Target, pig triokinase/FMN cyclase (TKFC): KQMVRVLERVCTTLLGLEDQLNALDRAAGDGDCGTTHSRAARAIQGWLKESPPPASPAQLLSKLSLLLLEKMGGSSGALYGLFLTAAAQPLKAKTDLAAWSAAMDAGLEAMQKYGKAAPGDRTMLDSLWAAGQELQAWKSPGANLLPVLTKALLENAEAAAEATKNMEAGAGRASYISSARLDQPDPGAVAAAAILRAILE

Starting nanobody: QLQLVESGGGLVQPGGSLRLSCEASGFTFEDYAMGWYRQAPGKQRELVATIYDMGETVYADSVKGRFTISRDNAKNTVYLQMNSLRPEDTAIYYCAATGLYYGSALGYWGKGTPVTVSS

Here is the predicted structure of the unmutated complex.
């Protein structure tokens, strides 16, 4: 039940950002980043209408990976699919905070290794990396520190997304546009930060 | 000319095996994630398996343990080894390439190779 609410919040967030993300995407891309994320959100909504999500976090991430590869498509779908498949592995045995940190690390490693991107390349990885660094620093906090961790993680991810406006494009379509023209944040990084906020609120 | 050419389909009895091949030309093969999709009559096209440029794989639940995707970058070829075939595996199988850097839904598709598993 709580997982259904989290997933619905992510979907509502992405649908609400469609126009903003498309507008950001026009600076360096095809203007379809918002449409692509809305397609993913609608696929998730359709899936939830037909069946409850798996209770196991590992099974959940594996199912989402398949859904995004199949329905979201494009390089974004391939990259999120890669992240989610790798992230599911550490969650098979344990689901404590250390396991979620390991899941984030595995997903980030897979994106970098197989997705040919690095922090600083002006992609969705920039936001996810910043969140992962904060989570790694805090992976064994006391229970009363989880709200502080959550706030710091989201602030880092959101700041990293905003900072992409100052980055030269190192990957993807934006790499053909001079940095003087990329004075807006990367829409993929903005979307990733918004997803994290939707999950953790 | 950008092409994906599938081969290896055919008629096979339940429990049998087939190996599909997809030869790619006209692009830098190792910069793409390669996938196999299938479409049965009257159904939507569905993902079967994906293999990323460095070898990471994802499989649909319905084929896990029975199908294996692999790639040979030296030959610009992706394979689908299909074992323990069932009548519900009957479909046209399509090879697809998705560029990891250029942000499209799917970059290129083959024309498909039919697979029939008769009961």
């Amino acid at each position: 039940k709580q997982m259904v609410r989290v997933l619905e919040r992510v979907c509502t967030t992405l649908l609400g950002l469609e126009d903003q993300l498309n507008a950001l995407d026009r600076a360096a891309g095809d203007g379809d980043c918002g449409t692509t994320h809305s397609r993913a959100a609608r696929a998730i909504q359709g899936w939830l209408k037909e069946s409850p999500p798996p209770a196991s976090p590992a099974q959940l991430l594996s199912k989402l990976s398949l859904l995004l590869l199949e329905k979201m498509g494009g390089s974004s779908g391939a990259l999120y699919g890669l992240f989610l498949t790798a992230a599911a592995q550490p969650l098979k045995a344990k689901t404590d905070l250390a396991a979620w940190s390991a899941a984030m690390d595995a997903g980030l490693e897979a994106m970098q290794k197989y997705g040919k991107a690095a922090p600083g390349d002006r992609t969705m990885l920039d936001s996810l990396w910043a969140a992962g660094q904060e989570l790694q620093a805090w992976k064994s906090p006391g229970a009363n520190l989880l709200p502080v961790l959550t706030k710091a993680l989201l602030e880092n991810a959101e700041a990293a997304a905003e900072a992409t406006k100052n980055m030269e494009a190192g990957a993807g379509r934006a790499s053909y546009i001079s940095s003087a023209r990329l004075d807006q944040p990367d829409p993929g990084a903005v979307a990733a930060a918004a997803i994290l906020r939707a999950i953790l609120e | 000319q950008l092409q994906l050419v599938e081969s290896g389909g055919g008629l096979v009895q339940p429990g049998g095996s087939l190996r599909l091949s997809c030869e790619a030309s006209g692009f830098t093969f190792e910069d793409y994630a390669m996938g196999w999709y299938r479409q049965a009559p009257g159904k939507q096209r569905e993902l079967v398996a994906t293999i990323y440029d460095m070898g990471e794989t994802v499989y649909a639940d319905s084929v896990k343990g029975r199908f294996t995707i692999s790639r040979d970058n030296a030959k610009n070829t992706v394979y689908l080894q299909m074992n323990s075939l069932r009548p519900e595996d009957t479909a046209i199988y399509y090879c697809a390439a998705t560029g990891l850097y250029y942000g499209s839904a799917l970059g290129y598709w083959g024309k498909g190779t039919p697979v029939t598993v008769s009961s």

The site on TKFC comprised helical residues within S65–A86 and K113–G115, together with loops including D30, D32, G74, K116, R122 and the stretch A169–I177. Numbering ran sequentially along each chain, without an antibody scheme. All structures, gains, losses and neutral effects described here were computational estimates rather than measurements.

## Design 1

The edits E to T at position 56, V to L at position 58 and Y to N at position 101 left predicted binding about unchanged. In CDR2, T56 lay against target Q89, and L58 against target S62, L66 and T85; in CDR3, N101 grazed target K116. The starting nanobody had no reliable pose for comparison and remained the parent sequence.

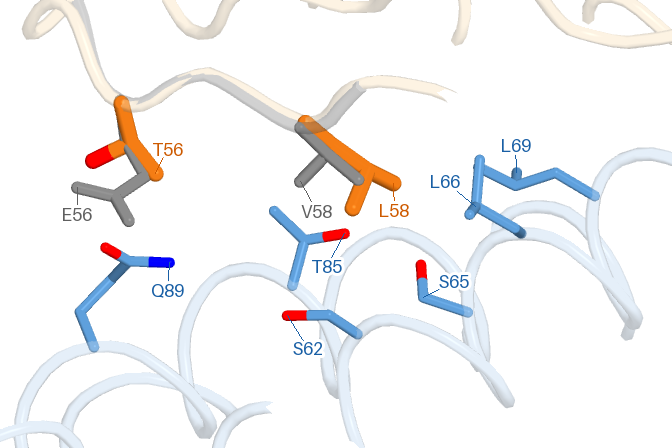
V to L at position 58 and E to T at position 56 near target L66, T85 and Q89, with the parent overlaid on the new pose (old side chains gray, new orange, target blue). The close-ups each come from a single predicted structure, whose polar contacts are dashed; only those that persist from model to model count as bonds in the text.

## Design 2

With V to D at position 58, Y to D at position 101 and S to H at position 104, predicted binding suffered. Neither this design nor its parent docked convincingly, so contacts offered no explanation.

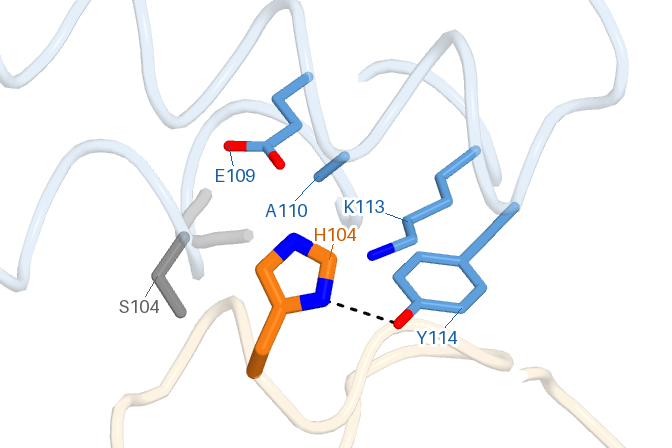
S to H at position 104 near target K113 and Y114, with the parent overlaid on the new pose.

## Design 3

Swapping G to S at position 55, Y to V at position 101 and S to Y at position 104 gave a weaker predicted binder. Its placement was again too uncertain to interpret.

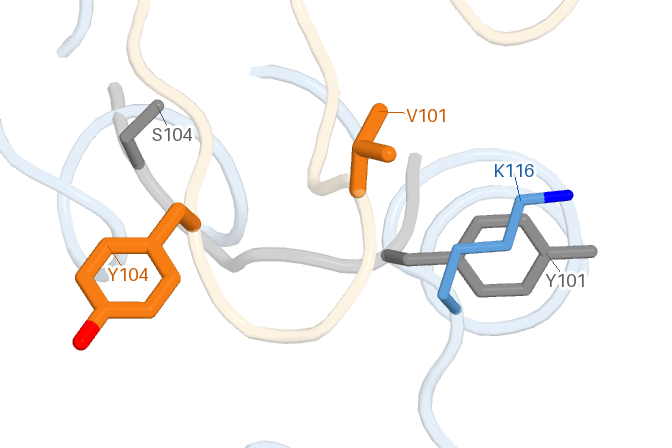
Y to V at position 101 and S to Y at position 104 near target K116, with the parent overlaid on the new pose.

## Design 4

Together, E to S at position 30, V to I at position 58 and A to S at position 105 were predicted to strengthen binding. A defined pose emerged: S30 in CDR1 made a backbone hydrogen bond to target K116, I58 packed against target L69 and T85, and S105 hydrogen-bonded to target D32. Nonpolar packing and a hydroxyl beside a carboxylate could both have helped. This became the parent sequence.

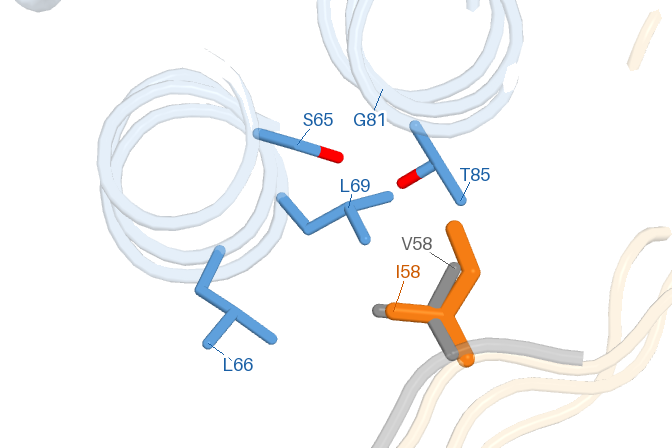
V to I at position 58 near target L69 and T85.

## Design 5

With S to E at position 30 and L to K at position 100, predicted binding suffered badly. In the parent, S30 had bonded to target K116 and L100 had brushed target S75, A78, Y114 and G115. No dependable pose remained.

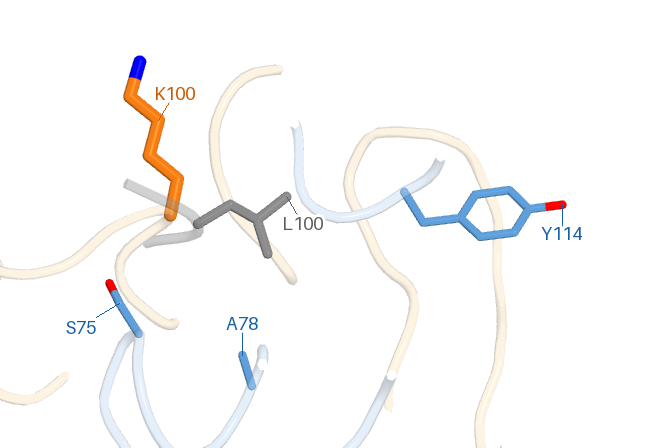
L to K at position 100 near target S75, A78 and Y114.

## Design 6

Swapping S to E at position 30 and L to F at position 100 left a far weaker predicted binder. The pose was lost even with an uncharged residue at position 100, so lysine's charge could not explain both declines.

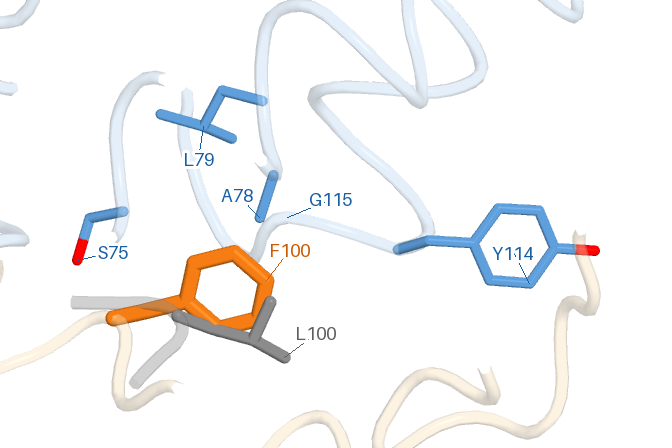
L to F at position 100 near target A78, L79 and Y114.

## Design 7

The pair S to Q at position 30 and L to K at position 100 was predicted to weaken binding greatly. Neutral glutamine in place of glutamate did not rescue the pose. The nanobody may have needed a small residue at 30, leucine at 100, or both; these designs never separated the two.

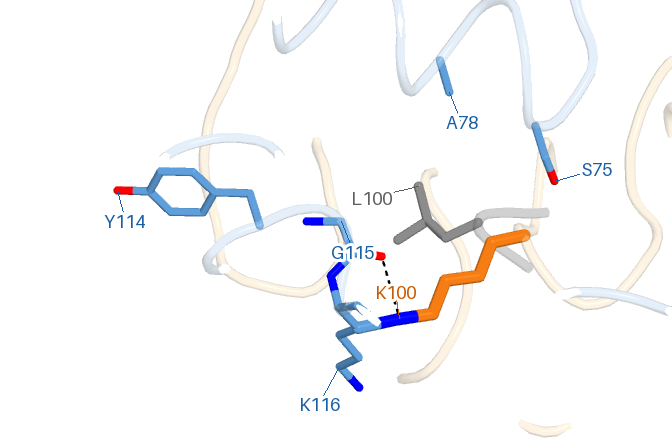
L to K at position 100 near target Y114, G115 and K116.

## Design 8

With E to Y at position 56 and G to D at position 107, predicted binding improved greatly. E56 had rested on target L82 and Y114; Y56 kept both, added target T85 and hydrogen-bonded to the backbone of target A86. An aromatic ring plausibly suited this largely nonpolar patch better than a carboxylate.

D107 bonded to the backbone of target G74, where glycine had made no lasting contact, so either edit could have driven the gain. Binder M54 also reached target K113. This became the parent sequence.

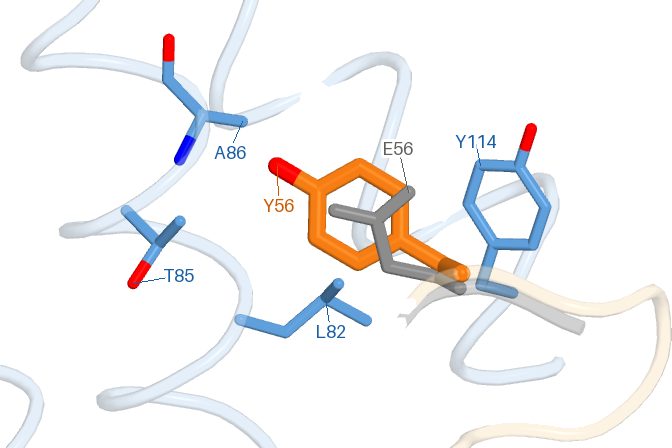
E to Y at position 56 near target L82, T85, A86 and Y114.

## Design 9

Swapping D to W at position 31, T to E at position 50 and Y to K at position 108 produced a weaker predicted binder. W31 packed against target K116 and R173, where D31 had only grazed the lysine, and position 108 still lacked a steady contact. E50 pressed on target L69, which T50 had merely brushed. Placing a charge against leucine may have outweighed the added packing.

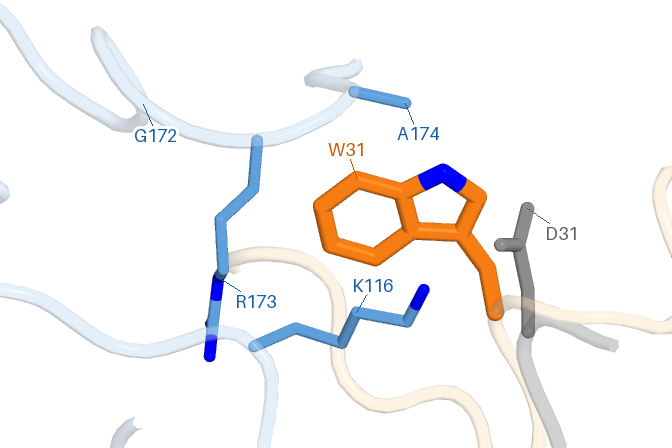
D to W at position 31 near target K116 and R173.

## Design 10

The edits Y to V at position 56 and Y to S at position 102 were predicted to weaken binding. V56 retained target Y114 but lost L82, T85 and A86, and binder M54 left target K113. S102 replaced tyrosine's glancing contacts with a backbone hydrogen bond to target Y176. This and other new contacts apparently could not compensate for the missing ring at 56.

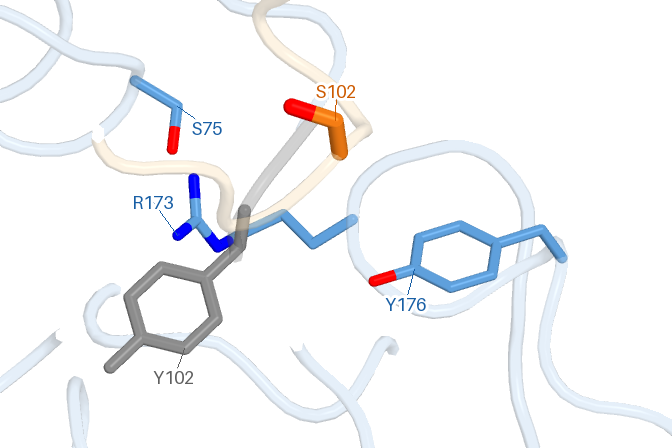
Y to S at position 102 near target S75, R173 and Y176, with the parent overlaid on the new pose.

## Design 11

With T to V at position 50, M to E at position 54 and Y to Q at position 102, predicted binding improved slightly. Nonpolar V50 settled against target L69, while E54 kept methionine's contact with target Y114 but lost K113. Y102 had skimmed target S75, G172 and R173; Q102 hydrogen-bonded to the backbones of target R122 and G170 and, through its own backbone, A174. Its flexible amide may have suited these loops better. This became the parent sequence.

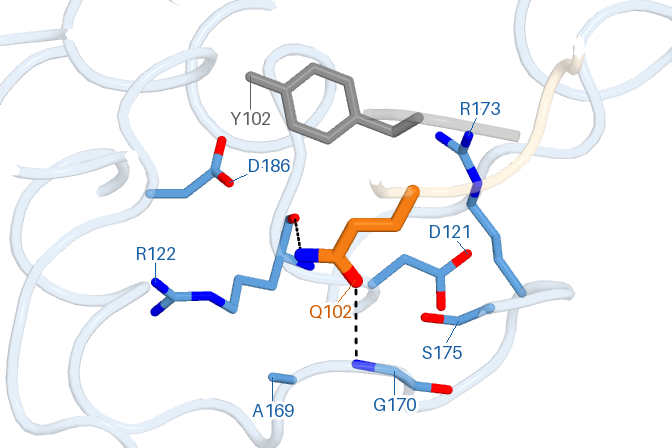
Y to Q at position 102 near target R122, G170 and R173.

## Design 12

Swapping T to Q at position 98 and S to E at position 104 left a roughly equal predicted binder. Packing at 98 moved from target G74 to A78, and E104, like serine, bonded to target S75 through its backbone. Gains and losses elsewhere may have cancelled out, and the parent sequence was retained.

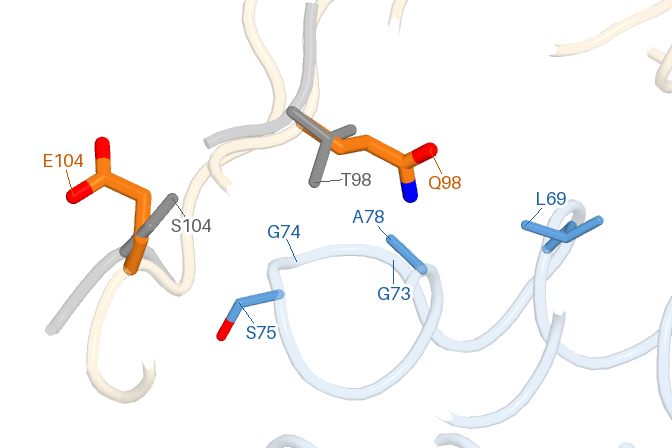
T to Q at position 98 and S to E at position 104 near target G74, S75 and A78.

## Design 13

Together, E to V at position 54, I to F at position 58 and S to N at position 105 were predicted to weaken binding sharply. V54 lost target Y114, F58 exchanged target T85 for S65 and L66, and N105 exchanged target D30 for S75 and S76. Binder Y56 also left target T85, and binder D31 replaced D53 in the salt bridge to target K116. No single edit could be blamed.

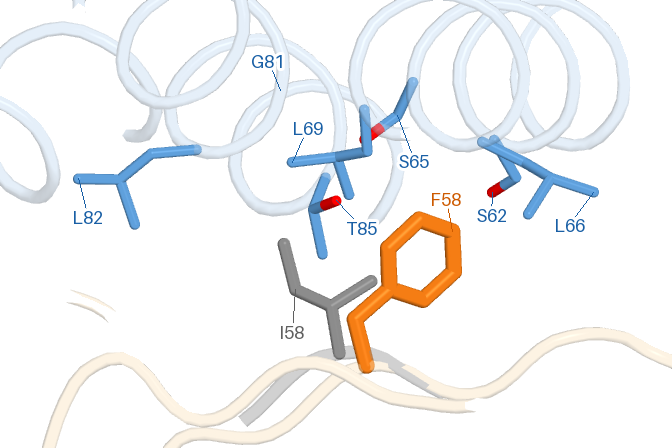
I to F at position 58 near target S65, L66, L69 and T85.

## Design 14

With I to Y at position 58, T to Y at position 98 and G to S at position 103, predicted binding suffered heavily. Y98 stayed on target G74, and S103 bonded to target G29 and D186, where glycine had grazed target D30. However, the pose shifted: Y58 lay against target L66 and L69, neither it nor Y56 held target T85, and V50 lost target L69. As in design 13, a ring at 58 may have been too bulky.

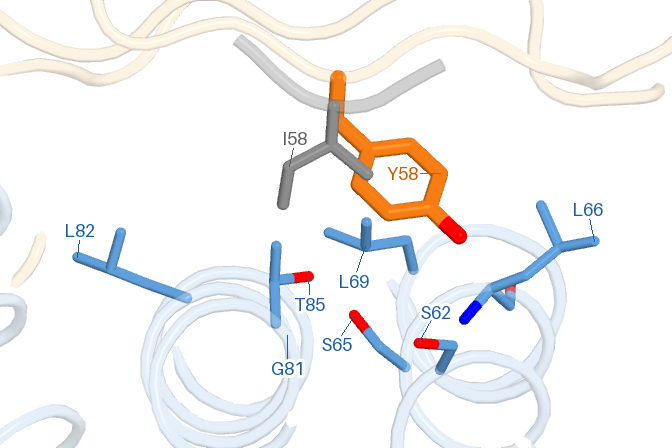
I to Y at position 58 near target L66, L69 and T85.

## Preferences of the site

Design 11 ranked best overall, with predicted binding far above that of the start: QLQLVESGGGLVQPGGSLRLSCEASGFTFSDYAMGWYRQAPGKQRELVAVIYDEGYTIYADSVKGRFTISRDNAKNTVYLQMNSLRPEDTAIYYCAATGLYQGSSLDYWGKGTPVTVSS

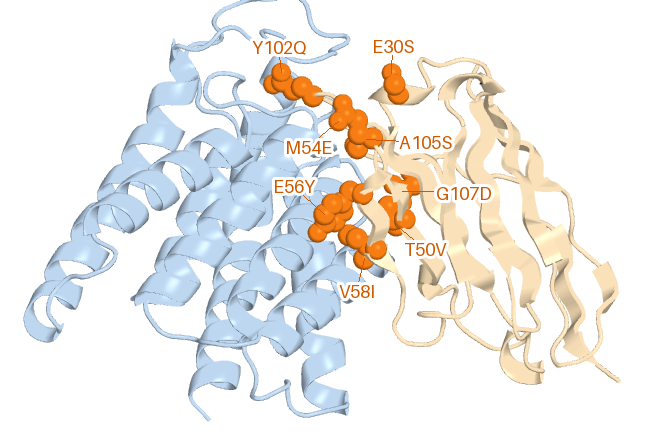
The final complex, with the target pale blue, the binder pale orange and side chains differing from the start as orange spheres.

Against the target's helical patch of L69, L82, T85 and Y114, the predictions favored tyrosine at binder position 56, a branched aliphatic residue at 58 and, less firmly, valine at 50. Binder Y37, L47 and Y52 supported this face. At the target's loops they favored polar partners: S105 for target D30 and D32, D107 for target G74 and, tentatively, Q102 for backbone groups, alongside the unedited D53 at target K116.

They also favored keeping binder S30 and L100 together, and avoiding aromatic bulk or aspartate at 58, a small side chain at 56 and an acid at 50. Because every design combined edits, each of these preferences remained an inference.